Redesigning a minibinder for a bacterial ferredoxin-type protein, one variant at a time

The target was a 4Fe-4S ferredoxin-type domain-containing protein from Bacteria, possibly shown here as a single domain.

Target sequence: MNRLIFHPNLCVGCFACELACKGEHQLPSGIRWIQVERVERIAGEGKPQLSFQLRVCQHCESAPCVPACPVGAIFQKKGGFILLDGEKCNGCQECLNACPWRAIAFDSARQTASKCNLCVHQAKPRCVTYCPSGALTLALPFDSGLGLPSSEKKSEGNNAQ

Starting minibinder, the first baseline: MNFEEARKELEEFNEEFKKASDKEKAKIVKKYIKKLAKKYPGIGGVSAEDLAAIIIINYVMKNNGLAEDILKELGEDELKKAYDRIEKFR

The two are predicted to dock like this:
Amino acid sequence: MNRLIFHPNLCVGCFACELACKGEHQLPSGIRWIQVERVERIAGEGKPQLSFQLRVCQHCESAPCVPACPVGAIFQKKGGFILLDGEKCNGCQECLNACPWRAIAFDSARQTASKCNLCVHQAKPRCVTYCPSGALTLALPFDSGLGLPSSEKKSEGNNAQ
Amino acid sequence: MNFEEARKELEEFNEEFKKASDKEKAKIVKKYIKKLAKKYPGIGGVSAEDLAAIIIINYVMKNNGLAEDILKELGEDELKKAYDRIEKFR
């Protein structure tokens, strides 16, 4: 049920999310599970406008990477996350080709695919924790059997629902 | 860590920056880089100062569309050095 939500209008392109993810998961240089992409667009009046996009696993409900894996290394866990077991991975890279978001990396040192796991061993993803602008948030759990929470919490610098 | 305070600093920066004359804008940017660096930690071998510079300067460029005049007063070389240092660890 937990999902990473990106608010591009708030992103300032500081790379804190990449650095935090790299440190938490000890990712080698050049391996990124979350990646900030700088986009320049020509706005009205012909002026360049700077924006940022985020590439990270979307933990899809019908994840194409799961059936693409011939050895069952990629699976959907209870709660909706898509996980990759590196010990089972044979290095075939079929999941990289199957991911429409191009969010799966290949770890050359291990000869295995790797990807975002929503920091399942932490209370909150490190990329969310270290985002200074609130561009990355974690979706609220919805486990009460009721609709969305009726009261909204006011928090500094966040558009909490 | 005090990330909620960092977000509040960005809002305060934006209000002060928009009110300032063009002569004062670079000074305000440098002021808030220092303030943010005191409250927002370094990450992954990248200093708090480098991160604060990128956060503040990109915030300006994104929200105001300004580039050359402000970048020249803010030290384009220092911003480039901050990006080069971050690229080393990304």

Every structure, contact and effect on binding described here was computed by a structure prediction model; none was measured in a laboratory.

The first variant carried two replacements in the binder, L to M at position 10 in helix 1 and I to W at position 43 in a loop. The result was a large predicted loss, and the baseline stood. Before the change, L10 rested against the target's S133, while I43 sat among the target's A16, L19, A20 and Y130. Afterwards the model could not place either new side chain with confidence. Tryptophan is much bulkier than isoleucine and may not have fitted that pocket, but the pair was never separated.

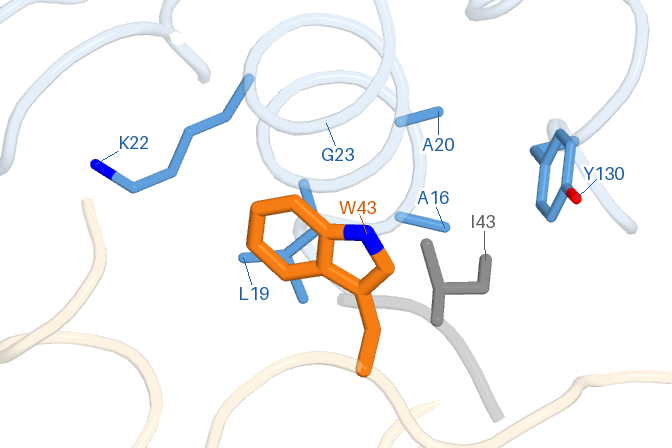
Close-up of I to W at position 43, with the old side chain in gray, the new one in orange, and target residues including A16, L19, A20 and Y130 in blue. Here and below, any dashes link polar atoms that lie close in one sampled model; a bond that most other predictions lack is treated as absent in the text.

Next came two neighbors in helix 3 of the binder: M to K at position 61 and K to Q at position 62. This was a predicted draw, so the baseline was kept. M61 had lain against the target's L50, and K61 made only light contact there. The K62 side chain had hydrogen-bonded to the backbone of the target's P8 and C11; Q62 kept only the C11 bond. Elsewhere, the binder's Y83 gained a hydrogen bond to the backbone of the target's G13, which may have offset part of what was lost.

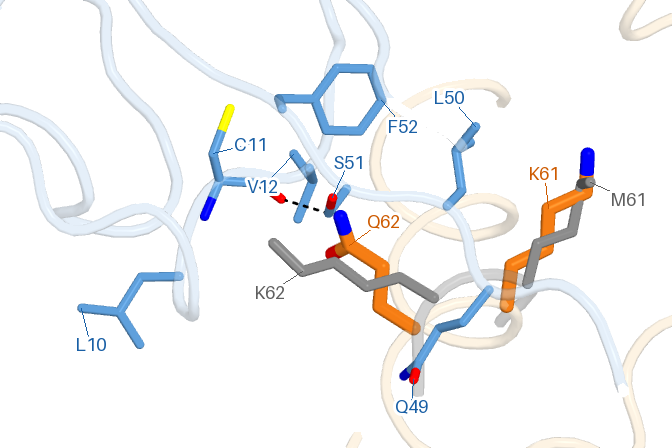
Close-up of M to K at position 61 and K to Q at position 62, with target residues including C11, L50 and F52.

Position 62 was then changed alone, K to M. Again there was no real predicted change, and the baseline remained. M62 gave up the lysine's hydrogen bonds and lay against the target's C11 and V12 instead. Contact between the binder's L10 and the target's S133 also disappeared. A plausible reading is that a long, greasy side chain made up for the lost polar contacts by burying itself.

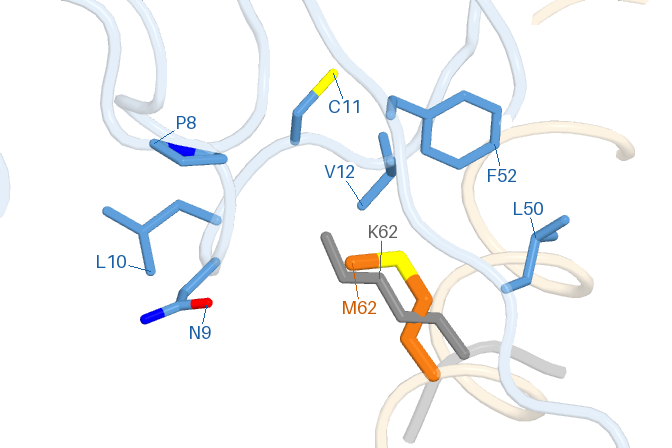
Close-up of K to M at position 62, with target residues including P8, N9, C11 and V12.

The following variant changed two loop residues of the binder, Y to W at position 40 and V to D at position 46. It brought a predicted loss and was set aside. Y40 had used its side chain to hydrogen-bond to the backbone of the target's Y130 while covering P132. W40 covered both of those target residues but made no such bond. V46 had touched the target's L19, and D46 found no lasting partner. Putting a charged acid where a greasy side chain had met leucine probably did not help, though the two replacements cannot be told apart.

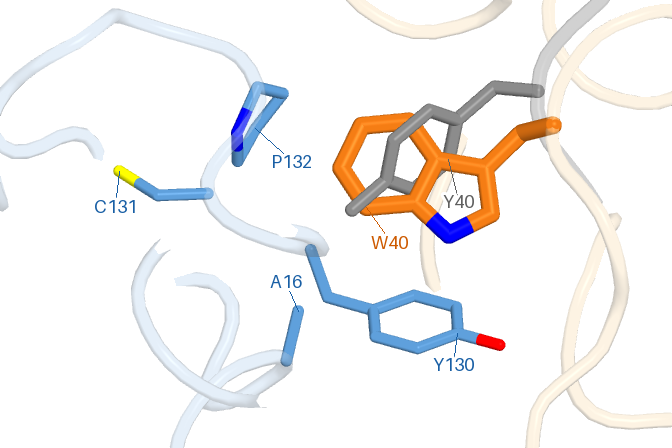
Close-up of Y to W at position 40, with the target's A16, Y130, C131 and P132.

Another double variant paired E to K at position 4 in helix 1 with Y to T at position 59 in helix 3. This one was a predicted gain, and it became the new baseline. Position 4 had no lasting contact with the target before or after. Y59 had leaned on the target's V12, which the smaller T59 only grazed. Nearby, the binder's N58 reached the target's F52, and K62 added a hydrogen bond to the backbone of N9. The smaller threonine may have given those neighbors room, but nothing isolates it from the lysine at position 4.

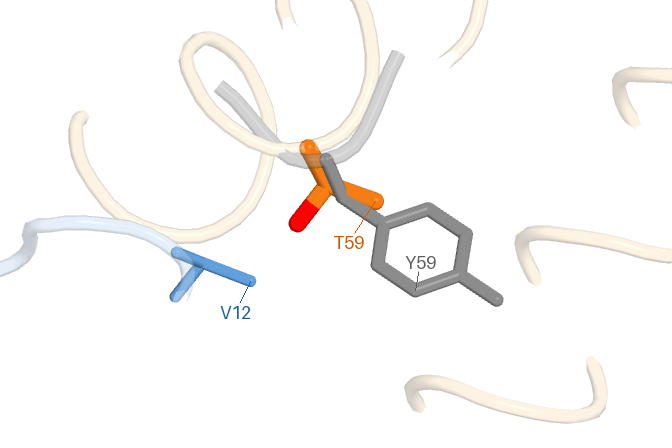
Close-up of Y to T at position 59, with the target's V12.

On that new baseline, the binder took L to D at position 10 and R to V at position 90, in the loop at its far end. The outcome was a large predicted loss, so the baseline did not move. D10 lost the contact with the target's S133. R90 had covered the target's F15 and formed a salt bridge with E18; V90 kept a backbone hydrogen bond to K22 and touched E18 and L19, but could not replace that charge pairing. Losing a positive charge beside the target's E18 is a likely part of the cost, alongside whatever D10 contributed.

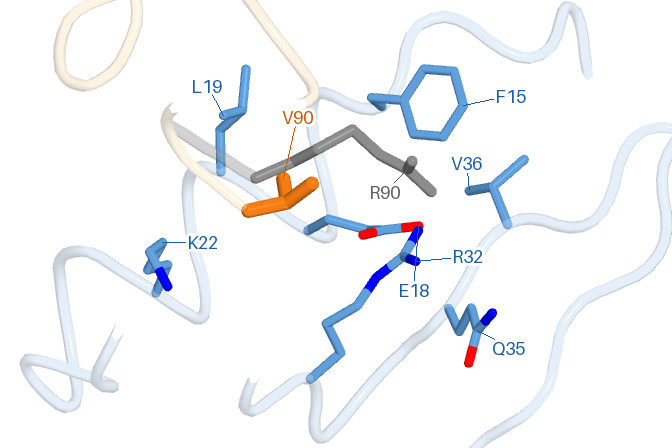
Close-up of R to V at position 90, with target residues including F15, E18, K22 and R32.

Then came R to K at position 7 in helix 1, together with I to F at position 55 in helix 3. It was a predicted loss, and the baseline held. R7 had pressed against the target's S133 and G134, whereas K7 made only passing contact with P132 and S133. F55 touched the same target residues as I55 had: V12, C14 and P132. Y40 lost its contacts with Y130 and P132. The bulkier phenylalanine may have disturbed its surroundings, though the shared change at position 7 leaves that open.

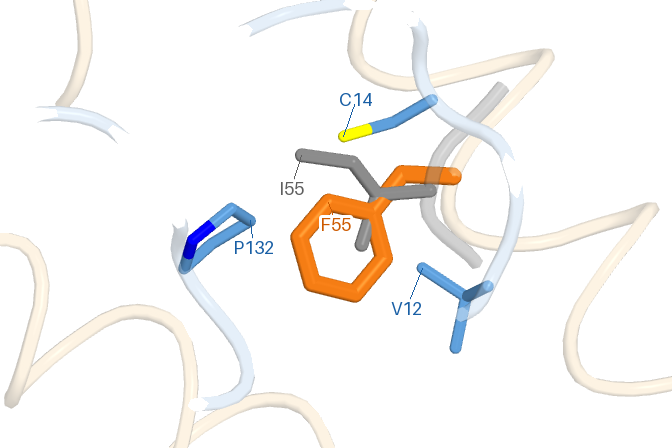
Close-up of I to F at position 55, with the target's V12, C14 and P132.

Position 40 came back alone, this time Y to F. The prediction was essentially level, and the baseline was retained. F40 had no lasting contact with the target, so both the hydrogen bond to the backbone of Y130 and the cover over Y130 and P132 were gone. Meanwhile K62 settled against the target's N9, and R90 gained a side-chain hydrogen bond to the backbone of V36. Those additions may have balanced the loss of the tyrosine's polar group.

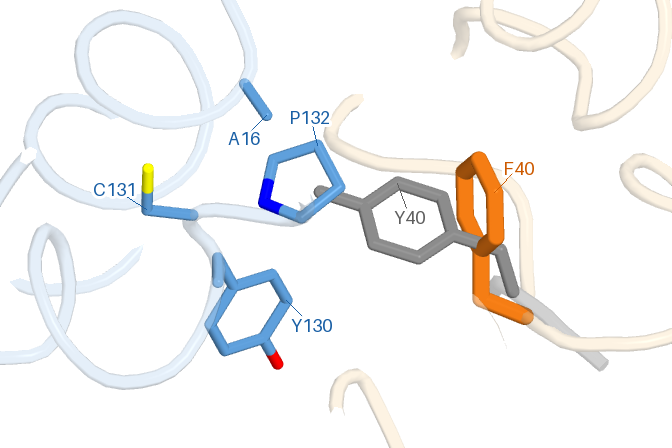
Close-up of Y to F at position 40, with the target's A16, Y130, C131 and P132.

The next pair was F to M at position 3 in helix 1 and I to E at position 43. It gave a predicted loss and was not carried forward. F3 had lain firmly against the target's T129 and Y130, and M3 made only slight contacts around there. E43 still touched L19, A20 and Y130 and even formed a salt bridge with the target's R126, yet it lost A16. A charged side chain is probably a poor match for a largely greasy patch, although the weaker contact at position 3 may have mattered as much.

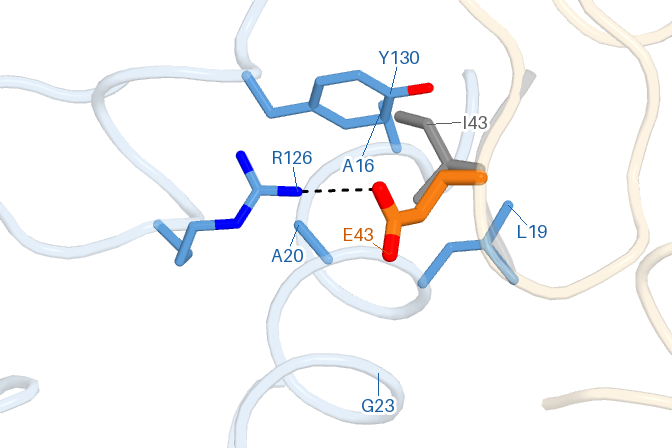
Close-up of I to E at position 43, with target residues including L19, A20, R126 and Y130.

A single replacement followed at position 62, K to N. It was a large predicted loss, and the baseline stayed put. By now K62 was hydrogen-bonding to the backbone of the target's P8, N9 and C11; N62 kept only the bond to C11. N58 also lost its contact with F52. Since the longer M had held level here, the short reach of asparagine is a more likely culprit than the missing bonds alone.

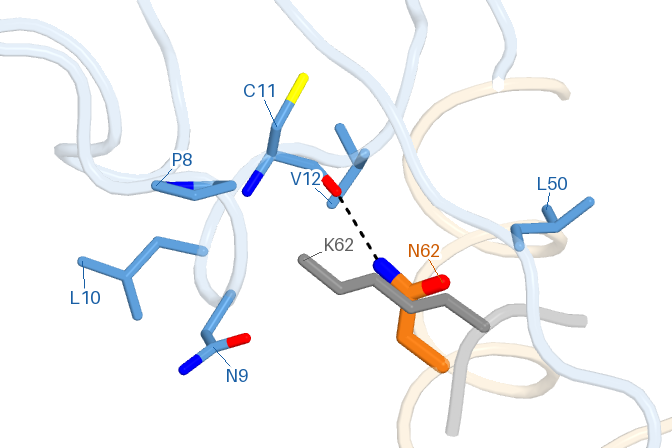
Close-up of K to N at position 62, with target residues including P8, N9, C11 and L50.

In helix 5, L became Y at position 79. This single replacement was a predicted gain, and it was carried forward as the new baseline. L79 had made no lasting contact with the target, while Y79 formed a hydrogen bond to the target's R38. Leucine has no polar group to offer, so the tyrosine's hydroxyl is a reasonable explanation. R90 also gained a hydrogen bond to the backbone of V36, while R7 lost its contact with G134.

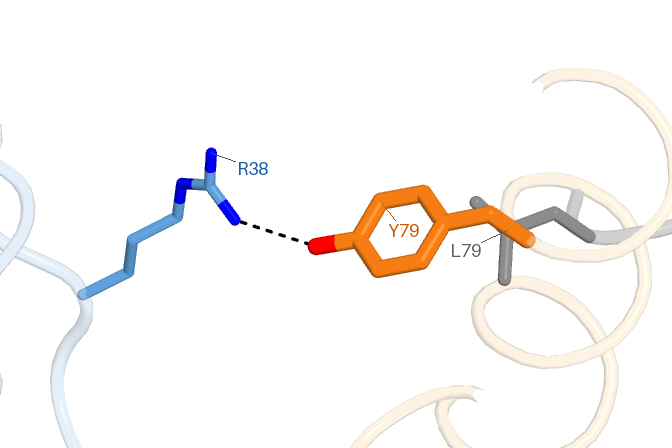
Close-up of L to Y at position 79, with the target's R38.

I to F at position 55 returned, now joined by L to K at position 66, in a loop. The variant suffered a large predicted loss, leaving the baseline unchanged. F55 once more touched the same target residues as I55. L66 had rested against the target's E40, but K66 made no lasting contact, even though its charge is opposite to that of E40. Farther off, L10 and Y40 lost contacts with S133 and Y130. The contacts do not settle which replacement did more harm.

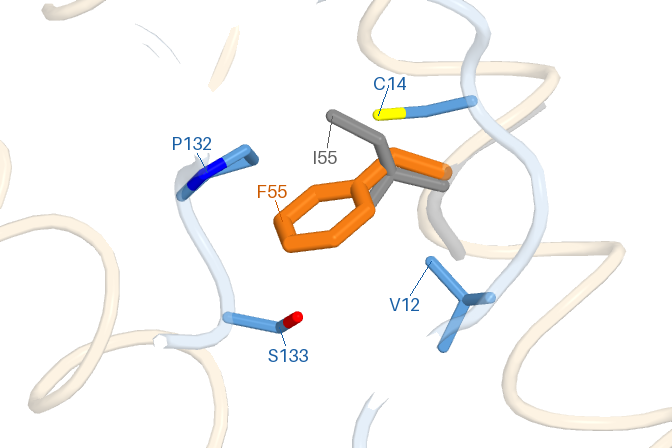
Close-up of I to F at position 55, with the target's V12, C14, P132 and S133.

Two helix 3 positions changed next: T to V at position 59 and K to S at position 62. Here too the predicted loss was large, and the baseline stayed. V59 regained a firm contact with the target's V12. S62 gave up the hydrogen bonds to P8, N9 and C11 for one to the backbone of L50, and Y40 lost its contacts with Y130 and P132. As with asparagine, serine's short side chain may be the problem, but V59 was changed at the same time.

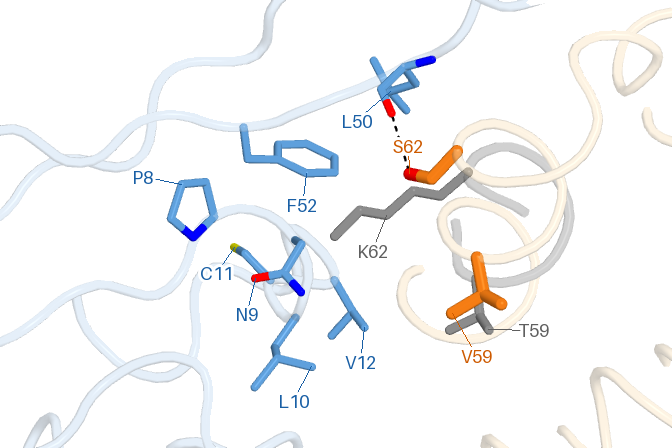
Close-up of T to V at position 59 and K to S at position 62, with target residues including P8, C11, V12 and L50.

After that, I went to L at position 70 in helix 4, and F to Q at position 89 in helix 5. The pair brought a predicted gain and became the baseline. The contacts do not explain it: position 70 had no lasting contact in either form, and Q89 grazed the target's L19 and K22 just as F89 had. Credit stays with the pair.

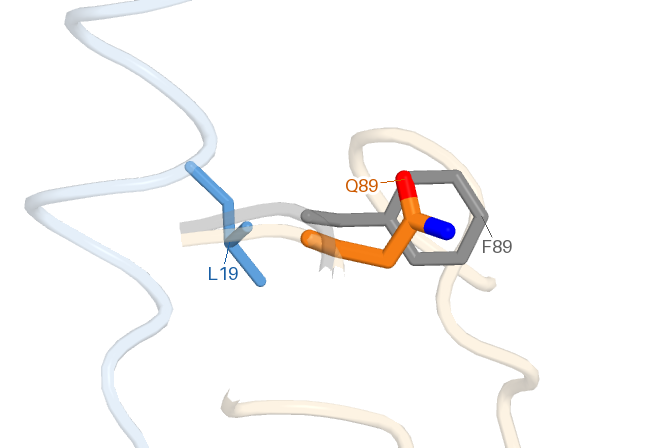
Close-up of F to Q at position 89, with the target's L19.

R to H at position 7 and N to M at position 58 in helix 3 formed the next variant. It was a predicted loss, and the baseline was kept. H7 still touched S133 and hydrogen-bonded to the backbone of P132 through its side chain, where R7 had used its own backbone. N58 had hydrogen-bonded to the backbone of V12 and touched L50; M58 lay against F52 instead. Methionine cannot replace that polar bond, which may account for some of the loss.

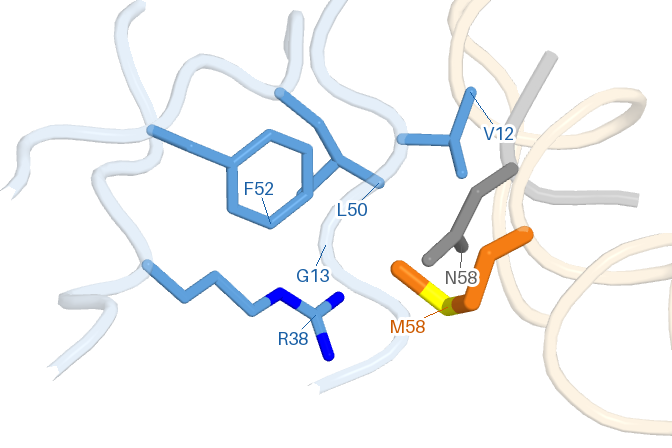
Close-up of N to M at position 58, with target residues including V12, L50 and F52.

Position 61 was then tested alone, M to G. The result was a predicted loss, and the baseline remained. M61 had only brushed the target's L50, and G61, with no side chain, touched nothing. K62 lost its bond to N9, and L66 lost its contacts with E40 and P48. The missing bulk may have loosened this neighborhood.

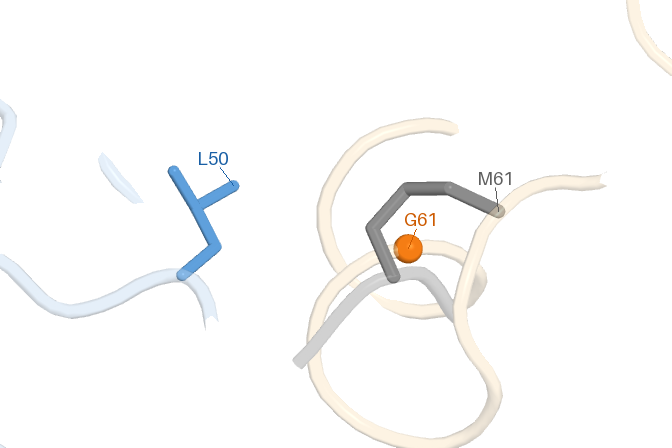
Close-up of M to G at position 61, with the target's L50.

One more variant combined K to Q at position 62 with L to K at position 66. It was a predicted loss and was not adopted. Q62 kept only the bond to C11, losing those to P8 and N9 and the cover over L50 and F52. K66 lost all of L66's contacts with E40, P48 and L50, and Y79 lost its bond to R38. Swapping a greasy side chain for a charged one beside L50 probably hurt, but Q62 shares the blame.

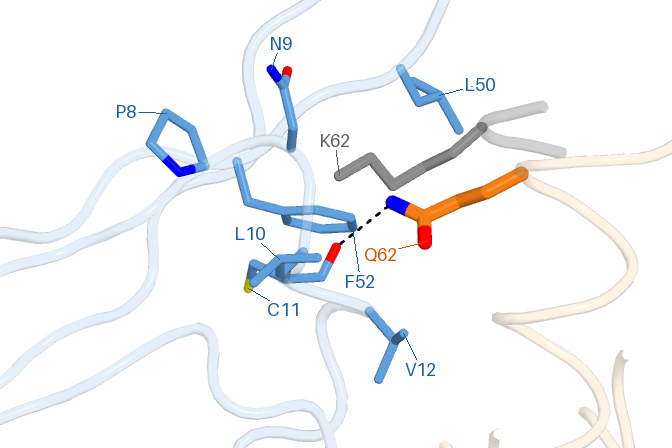
Close-up of K to Q at position 62, with target residues including P8, N9, C11, L50 and F52.

That left the baseline from the L70 and Q89 pair as the overall best, a large predicted gain over the start. It carried K4, T59, L70, Y79 and Q89.

Final design: MNFKEARKELEEFNEEFKKASDKEKAKIVKKYIKKLAKKYPGIGGVSAEDLAAIIIINTVMKNNGLAEDLLKELGEDEYKKAYDRIEKQR

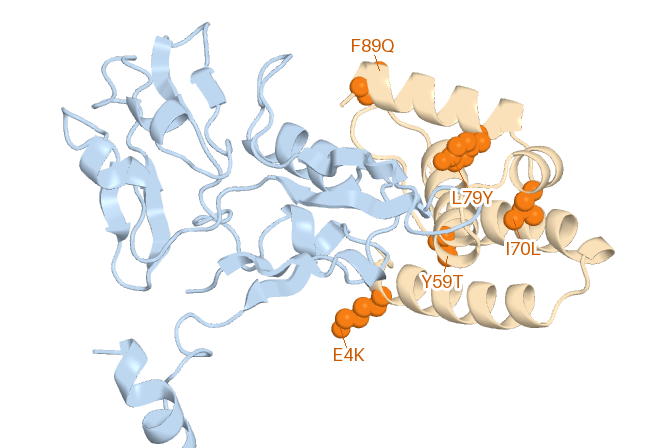
The whole final complex, with the target in pale blue, the binder in pale orange, and the side chains that differ from the start as orange spheres.

So what does this target want from a binder? The predictions favor a greasy, medium-sized side chain at position 43, against the target's A16, L19, A20 and Y130; W and E both came with losses, though always beside another change. At position 62 they favor a long side chain, ideally lysine, which can bond to the backbone of P8, N9 and C11. M held level, Q gave mixed results in pairs, and the short N and S fared badly. Position 79 suits a tyrosine that can reach R38, the clearest single gain. Position 61 should keep a side chain rather than become glycine.

Other lessons are less certain because the changes came in pairs. Keep arginine at 90 near E18, leucine at 10 and 66, isoleucine at 55, arginine at 7 and asparagine at 58. Tyrosine at 40 makes good contacts, yet F held level there. Y83 and I86, which cover the target's F15, were never varied. Above all, the predictions advise against putting charge into greasy contacts or shortening the side chain at position 62.